Side chain swaps in an antibody Fv modelled against SdpR

The surface that this antibody Fv covers on SdpR, a bacterial transcriptional repressor, centres on two strands and the short turn between them, flanked by another loop and parts of nearby helices. It presents a tryptophan and a histidine among glutamates and arginines.

Target sequence: MNMDNDLIFKALADKSRRTLLDALCARNGQNLNELCEHLSMSRQAVMKHLHILEDANLVVVHWEGREKLHYLNPVPLQETFGRWIAKYERNRLLALDNLKNILEHDKSSSSPKKRK

Starting Fv: VH: QVQLVESGGGVVRPGRSLRLSCAASGFTLSDYSMNWVRQAPGKGLEWVAYIGVISGRKYYRDSVKGRFTISRDDSKNTLYLQMNSLRTEDTAVYYCARLQKVKVRNEPPLSRMAVWGLGTTVTVSS VL: DIVMTQSPLSLSVTPGEPASISCRSSQSLVNNYGYTMLDWYLQKPGHSPQLLIYLASNRASGVPDRFSGSGSGTEYTLKISRVEAEDVGVYYCMQDKGNSRTFGQGTKLEIK

Modelled complex:
Amino acid sequence: MNMDNDLIFKALADKSRRTLLDALCARNGQNLNELCEHLSMSRQAVMKHLHILEDANLVVVHWEGREKLHYLNPVPLQETFGRWIAKYERNRLLALDNLKNILEHDKSSSSPKKRK
Amino acid sequence: QVQLVESGGGVVRPGRSLRLSCAASGFTLSDYSMNWVRQAPGKGLEWVAYIGVISGRKYYRDSVKGRFTISRDDSKNTLYLQMNSLRTEDTAVYYCARLQKVKVRNEPPLSRMAVWGLGTTVTVSS
Amino acid sequence: DIVMTQSPLSLSVTPGEPASISCRSSQSLVNNYGYTMLDWYLQKPGHSPQLLIYLASNRASGVPDRFSGSGSGTEYTLKISRVEAEDVGVYYCMQDKGNSRTFGQGTKLEIK
């Protein structure tokens, strides 16, 4: 499994590739022809995008008979962004605690409710 | 030993129904995509229907679409072909055939039917 | 549907001599991933079909090396380098690129 954050960011930096990921999120297990329906480009261009997503481990494939079926793999997204998003929420909670301390020093406000 | 045995063939009049069975032994049917293929007397081979494993997709030749239904019962390790509104041109020996086992790893597409049943005969005549 | 045309439809061969069977498709059998979706089957008299060649040129397990497949695009050939008595039967090419699988008409091989 490739855990390179730069590879994941590069894979996500393209509107067509994000469209493909969204299509798979809505319905997993699509073949090339079905995925081509979501984009206005040649079949070869869609295959190049899918290859980039496979290399980033954002798409996993299974052969079933003659069909190559594509599946969204959320693991690299969870590993890359999950800790970062949680870090932002932690900083947001710290900022709200700081604001609460300022407002309680200023007698004009009630205690803010904890978010989450 | 890997084996496929078809049953449920017979002689019926046009417009009637039959259900064919294909009993699998020596392997787990639910791991494999499967085909039905038929052969009219004195004629060549003709693909009838396909059933997938992961995708659950079913495909039919145009002449049987809407009349035939492929299915399987994993608890009985058995593949079925429900044939409704039978016509004289459906007269044939019917074979079930096993495709490759579905794998996660990248592997060439499988069009190969390496395991075939013995066949069961369906005759549709008035 | 992709039409598969075999020639000859009947072939009579002296034992030990070579045989060659052609199969032509109405369109290329090379799929989007570069695989040639063409198989060869043999049906011996009174038996179920058996796989000989898959993906144009790969011999199935247990198939003698006197059988070979070749071809690309729309033209394919099955060759038997030295025909034996057990090789009698009807040979079929089959495509699996289109929406439906289709077989050629068959080539009946007989021993002289």
């Amino acid at each position: 499994m490739n855990m390179d954050n730069d590879l994941i960011f590069k894979a996500l930096a393209d509107k067509s590739r994000r469209t493909l990921l969204d299509a798979l999120c809505a319905r997993n297990g699509q073949n090339l022809n079905e995925l081509c329906e979501h984009l206005s480009m040649s079949r070869q261009a869609v295959m190049k995008h899918l290859h980039i997503l496979e290399d980033a481990n954002l798409v996993v494939v299974h052969w079933e008979g003659r069909e190559k079926l594509h599946y969204l793999n959320p693991v690299p997204l969870q590993e890359t962004f999950g800790r970062w998003i949680a870090k932002y929420e932690r900083n947001r909670l710290l900022a709200l605690d700081n604001l609460k301390n300022i407002l309680e020093h200023d007698k004009s406000s009630s205690s803010p409710k904890k978010r989450k | 030993q890997v084996q496929l045995v078809e049953s449920g063939g017979g002689v019926v009049r046009p417009g009637r129904s039959l259900r064919l069975s294909c009993a699998a032994s020596g392997f787990t049917l639910s791991d494999y995509s499967m085909n039905w293929v038929r052969q009219a007397p004195g004629k060549g081979l003709e693909w009838v229907a396909y059933i997938g494993v992961i995708s659950g997709r079913k495909y039919y030749r145009d002449s049987v679409k809407g009349r035939f239904t492929i299915s399987r019962d994993d608890s009985k390790n058995t593949l079925y072909l429900q044939m409704n509104s039978l016509r004289t041109e459906d007269t044939a020996v019917y074979y079930c055939a096993r495709l490759q086992k579905v794998k996660v790893r990248n592997e060439p597409p499988l069009s190969r039917m390496a395991v075939w049943g013995l066949g069961t005969t369906v005759t549709v005549s008035s | 549907d992709i039409v598969m045309t075999q020639s000859p439809l009947s072939l009579s061969v002296t034992p030990g001599e070579p045989a060659s069977i052609s199969c032509r498709s109405s369109q290329s059998l090379v799929n989007n991933y570069g695989y040639t979706m063409l198989d060869w089957y043999l049906q011996k008299p009174g038996h179920s079909p058996q796989l000989l060649i898959y993906l144009a040129s790969n011999r199935a397990s247990g198939v003698p090396d006197r059988f070979s497949g070749s071809g690309s695009g729309t033209e394919y050939t099955l060759k038997i380098s030295r025909v034996e008595a057990e090789d009698v039967g009807v040979y079929y090419c089959m495509q699996d690129k289109g929406n439906s699988r289709t077989f050629g008409q068959g080539t009946k091989l007989e021993i002289k």

Antibody residues are marked HC (heavy chain) or LC (light chain) and numbered sequentially along each chain; unmarked residues belong to the target. At the start, HC CDR2 lies against His62, Glu64 and Glu67, HC CDR3 meets Trp63 and Gly65, and the LC loops reach Arg66 and a helical patch around Arg43. All structures and effects here are computed predictions, and real binding may differ. Each step modifies the running best, initially the starting Fv, and its swaps are carried forward only after a predicted gain.

Step 1 pairs HC Val104Lys with HC Pro109Ile, for a large predicted loss. HC Val104 had rested against His62, and HC Pro109 against Trp63. The variant cannot be placed reliably on the target, so its contacts are unknown. The added charge or the removal of proline's rigidity could be responsible.

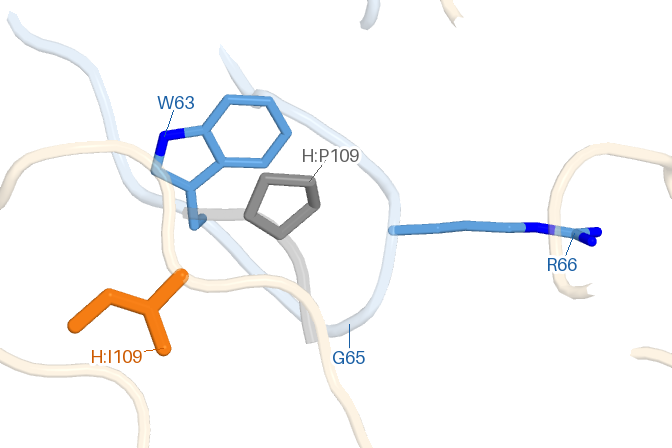
HC Pro109Ile, overlaid on the earlier pose, with the old side chain gray, the new one orange, and target Trp63, Gly65 and Arg66 blue. In every panel, a dashed line is a polar contact in that particular model; the discussion ignores those that don't recur across predictions.

Step 2 combines HC Val53Leu, HC Arg57Trp and LC Met37Asp. The predicted loss is large, and no dependable pose emerges. Previously, the HC Val53 backbone bonded to Glu64, LC Met37 touched Arg66, and HC Arg57 formed salt bridges with Glu34 and Glu67. Tryptophan cannot pair with those acids, although the other swaps may share the blame.

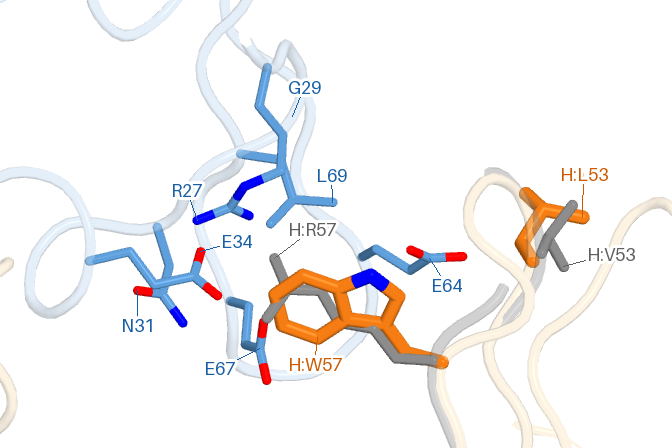
HC Arg57Trp and HC Val53Leu, overlaid on the earlier pose near Glu34, Glu64 and Glu67.

In step 3, HC Val53Asp alone brings a large predicted gain. Aspartate keeps the backbone hydrogen bond to Glu64, packs against that residue and adds a hydrogen bond to His62, which valine's side chain cannot make. This apparently outweighs placing two acids close together. Elsewhere, HC Leu110 gains contact with Arg66 and HC Ser111 bonds to the Gly65 backbone, while HC Val104 leaves His62. This variant becomes the running best.

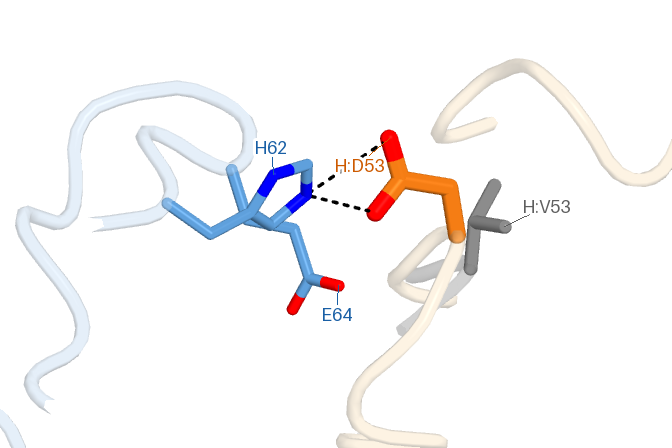
HC Val53Asp beside His62 and Glu64.

Step 4 introduces HC Ser33Thr, HC Ser55His and HC Pro109Val, giving a large predicted loss. Histidine trades serine's side chain bond to Glu64 for a bond to Tyr71 and contact with Gly29; the other two positions keep similar contacts. Both HC Arg57 and HC Tyr59 let go of Glu67, suggesting that the combination disturbs HC CDR2.

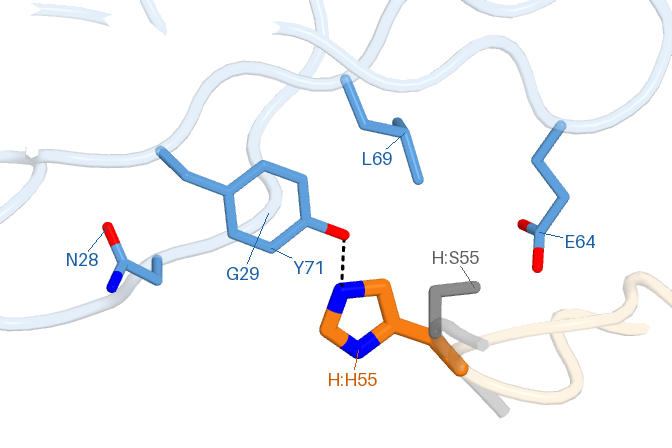
HC Ser55His among Gly29, Glu64 and Tyr71.

LC Met37Leu, in step 5, leaves the prediction essentially unchanged. Leucine sits against Arg66, which methionine only grazes in the running best, but the closer contact brings no evident benefit.

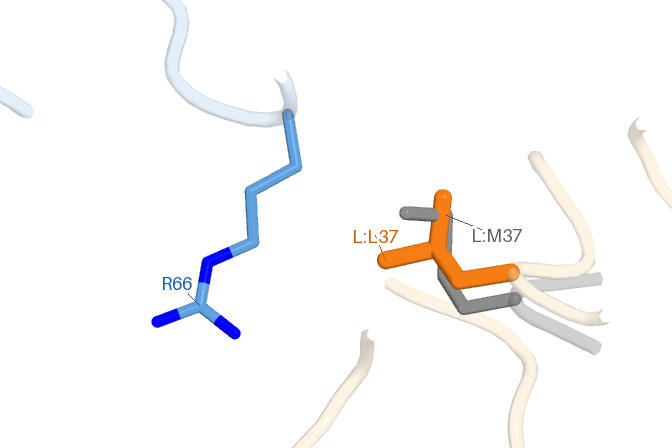
LC Met37Leu next to Arg66.

Step 6, HC Tyr59Lys, produces a predicted loss. Tyrosine had both packed against Glu67 and hydrogen bonded to it. Lysine might seem a natural partner for that acid, yet it settles near the positive Arg66, and the HC Arg57 bridge to Glu67 also disappears. A ring with a polar tip appears to suit this mixed surface better than a flexible cation.

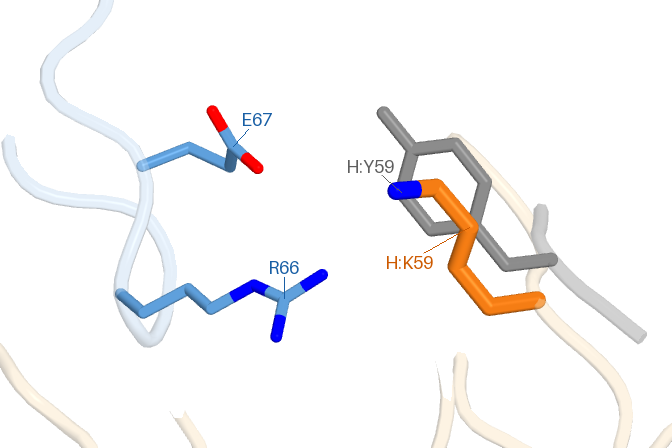
HC Tyr59Lys with Arg66 and Glu67.

With LC Tyr33Met, step 7 shows a large predicted loss. The tyrosine had spanned Met47, Trp63 and Lys68, whereas methionine reaches only Trp63. Neighbouring LC Asn32 also loses contact with Leu32. The broad ring probably fills the space between helix and strands in a way that a slender chain cannot.

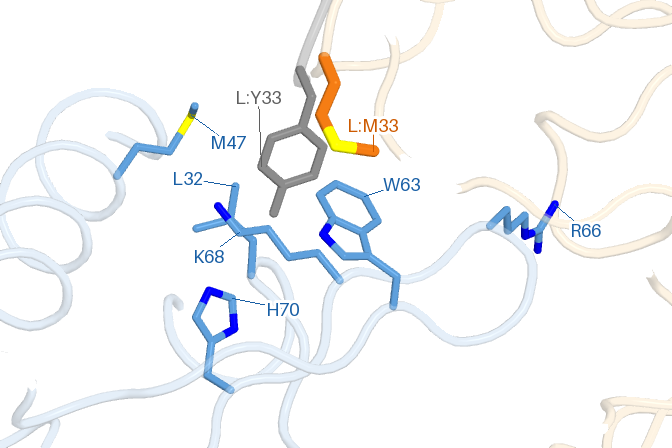
LC Tyr33Met amid Met47, Trp63 and Lys68.

Step 8 joins HC Arg57Ser, LC Met37Glu and LC Asp96Trp, and a large predicted loss follows. The modelled placement is too uncertain to give new contacts. Serine cannot reproduce the HC Arg57 salt bridges to Glu34 and Glu67, nor tryptophan the LC Asp96 bridge to Arg66, so lost charge pairing is a plausible cause.

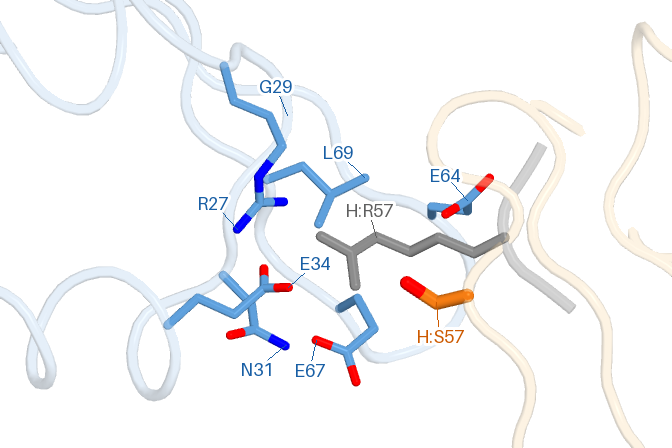
HC Arg57Ser near Arg27, Gly29, Glu34 and Glu67.

HC Ile54Phe, LC Asp96Val and LC Lys97Leu make up step 9, also a large predicted loss. Phenylalanine leans on Tyr71, where isoleucine had leaned on His62. Both LC positions give up backbone bonds to Arg66, the LC Asp96 salt bridge goes, and HC Leu110 stops packing against Trp63 and Arg66. The damage cannot be assigned to one swap.

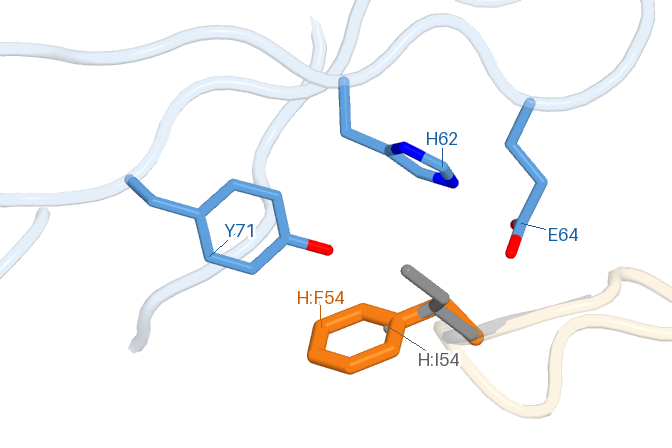
HC Ile54Phe with His62, Glu64 and Tyr71.

Step 10 combines HC Pro108Asp, HC Arg112Val and LC Asn32Asp, for a predicted gain. LC Asp32 turns a simple contact with Arg43 into a salt bridge and touches Met47 as well as Leu32. HC Asp108 reaches Trp63, where proline had no steady contact, while HC Val112, like the arginine before it, only brushes Arg66. Several LC CDR3 backbone bonds to Arg66 vanish, but LC Asp39 gains a salt bridge to it. A more negative binder may suit these target arginines, though no swap is isolated. All three enter the running best.

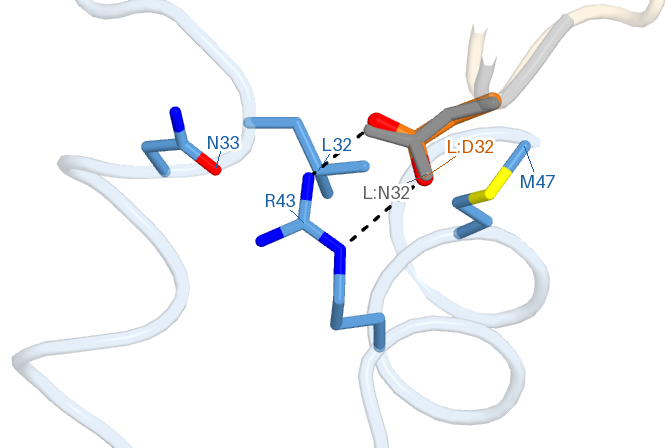
LC Asn32Asp facing Leu32, Arg43 and Met47.

Step 11 tries LC Met37Leu on this new background, with no appreciable predicted change. Both hydrophobic side chains lie against Arg66 and seem interchangeable here, so methionine stays.

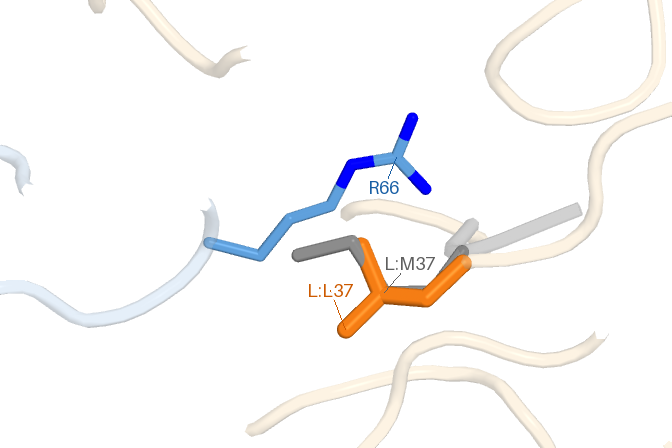
LC Met37Leu alongside Arg66.

In step 12, HC Arg57Gly, HC Asp108Tyr and HC Leu110Ile incur a large predicted loss. Glycine forfeits the arginine's salt bridges, its bond to the Gly29 backbone and its contact with Leu69. HC Tyr108 still meets Trp63, but HC Ile110 withdraws from Trp63 and Arg66. HC Asp53 also loses its bond to His62, so both HC loops appear to suffer.

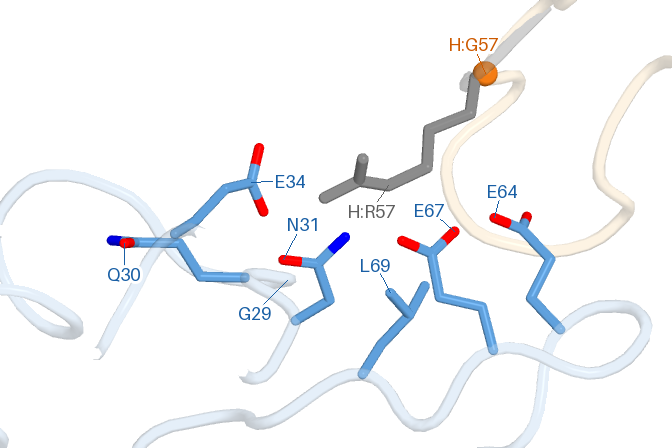
HC Arg57Gly near Gly29, Glu34, Glu67 and Leu69.

Step 13 pairs HC Leu110Val with LC Leu55Trp; the result is a predicted loss. Valine merely skims Gly65, abandoning leucine's packing against Trp63 and Arg66. As with isoleucine, branching next to the backbone may fit poorly. LC position 55 goes from marginal contact with Arg66 to no steady contact, but the added bulk could also matter.

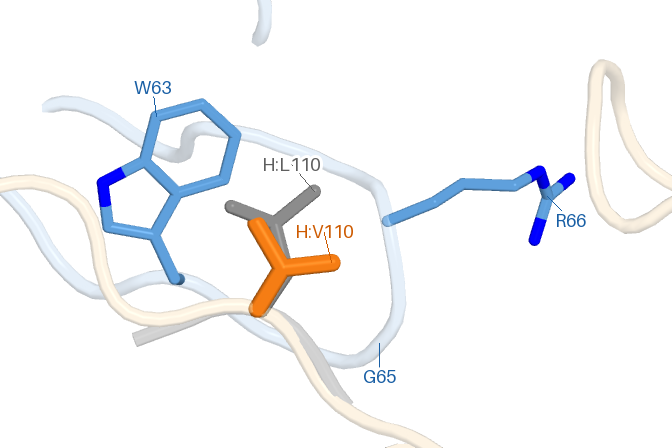
HC Leu110Val beside Trp63, Gly65 and Arg66.

After HC Ala114Asp, LC Met37Leu and LC Arg101Ile in step 14, the prediction stays about level. LC Leu37 preserves the contact with Arg66, and the other two positions have no steady target contact before or after, which probably explains their tolerance.

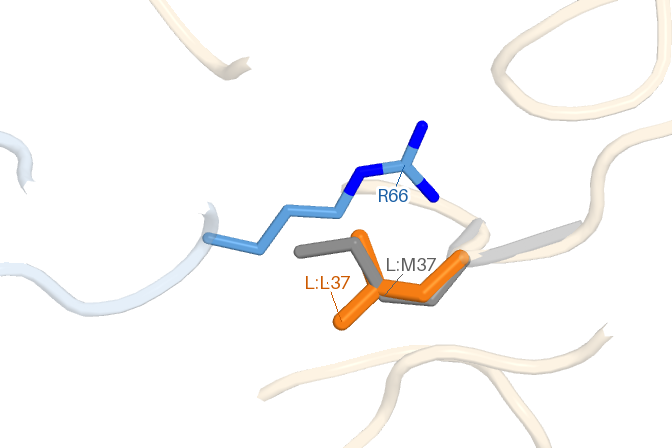
LC Met37Leu shown with Arg66.

Step 15, LC Asp96Asn, yields neither a clear predicted gain nor a loss. Asparagine replaces the salt bridge to Arg66 with hydrogen bonds, and the LC Gly98 backbone also bonds to that arginine, while some contacts elsewhere drop away. A neutral polar partner thus seems adequate, but the running best keeps aspartate.

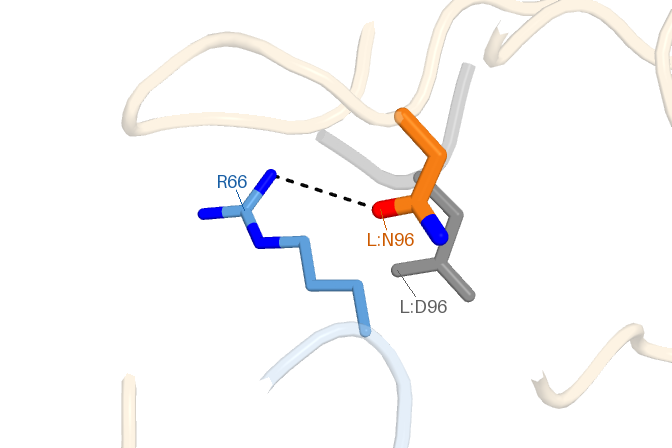
LC Asp96Asn next to Arg66.

Step 16 applies HC Asp108Met, LC Asp32Glu and LC Asp96Arg, at a large predicted loss. The three aspartates had contacted Trp63, Arg43 and Arg66, respectively, and the variant has no trustworthy pose for comparison. Repulsion between LC Arg96 and Arg66 is one reasonable explanation, though the other longer side chains may also fit badly.

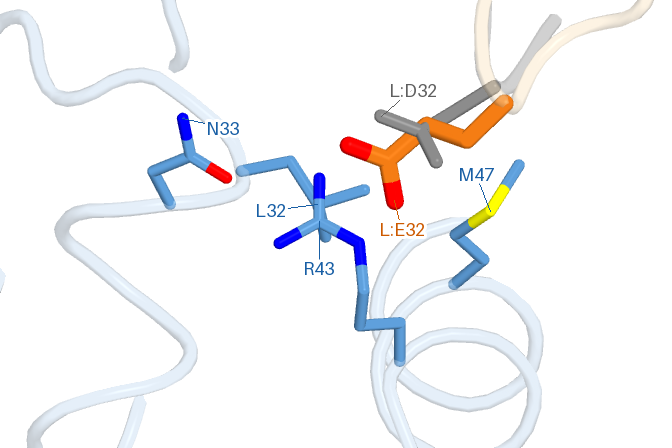
LC Asp32Glu, overlaid on the earlier pose near Leu32, Arg43 and Met47.

Step 17 couples LC Met37Leu with LC Lys97Leu and gives a predicted gain, so both are kept. LC Leu37 rests against Arg66 as methionine did, and LC Leu97 just grazes it, where lysine had no steady contact. Since LC Met37Leu alone is neutral, the gain points to LC Lys97Leu or to the pairing. The contacts do not explain it.

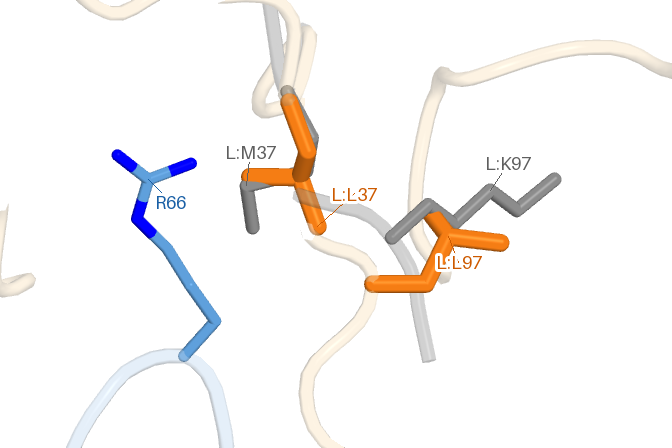
LC Met37Leu and LC Lys97Leu around Arg66.

This variant is the best overall, with a confidently modelled interface and a large predicted gain over the start. It carries HC Val53Asp, HC Pro108Asp, HC Arg112Val, LC Asn32Asp, LC Met37Leu and LC Lys97Leu.

Final Fv: VH: QVQLVESGGGVVRPGRSLRLSCAASGFTLSDYSMNWVRQAPGKGLEWVAYIGDISGRKYYRDSVKGRFTISRDDSKNTLYLQMNSLRTEDTAVYYCARLQKVKVRNEDPLSVMAVWGLGTTVTVSS VL: DIVMTQSPLSLSVTPGEPASISCRSSQSLVNDYGYTLLDWYLQKPGHSPQLLIYLASNRASGVPDRFSGSGSGTEYTLKISRVEAEDVGVYYCMQDLGNSRTFGQGTKLEIK

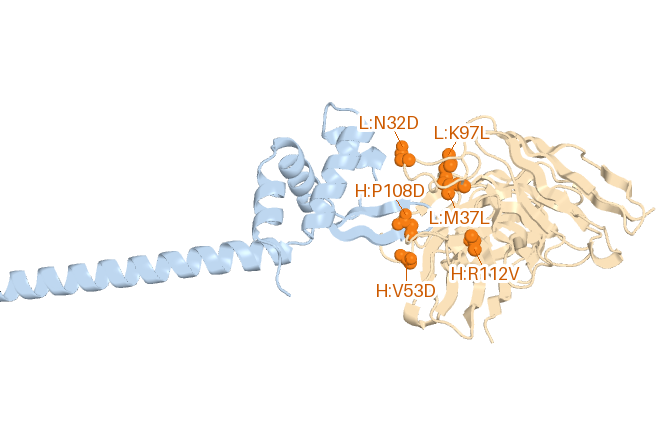
The final complex, with the target pale blue, the binder pale orange and side chains that differ from the start as orange spheres.

The predictions favor a binder that surrounds the strands and turn from His62 to Leu69. In HC CDR2, they favor an aspartate at 53 to bond with His62 and a tyrosine at 59 to hold Glu67, both supported by single swaps. Grouped swaps suggest keeping HC Ile54 against His62, the small polar HC Ser55 at Glu64, and the long, positive HC Arg57 between Glu34 and Glu67. Around Trp63, the preferred cover is the aromatic LC Tyr33 together with HC Pro109 and HC Leu110. The target's arginines are best met, in these models, by LC Asp32 at Arg43 and, at Arg66, by LC Asp39, methionine or leucine at LC 37, and aspartate or asparagine at LC 96. Leucine at LC 97 is favored in the company of LC Leu37.

The predictions argue against lysine at HC 59 and against losing the ring at LC 33. Less directly, because the swaps come in groups, they also discourage removing HC Arg57, putting valine or isoleucine at HC 110, enlarging HC 54 or HC 55, and placing a hydrophobic or positive side chain at LC 96.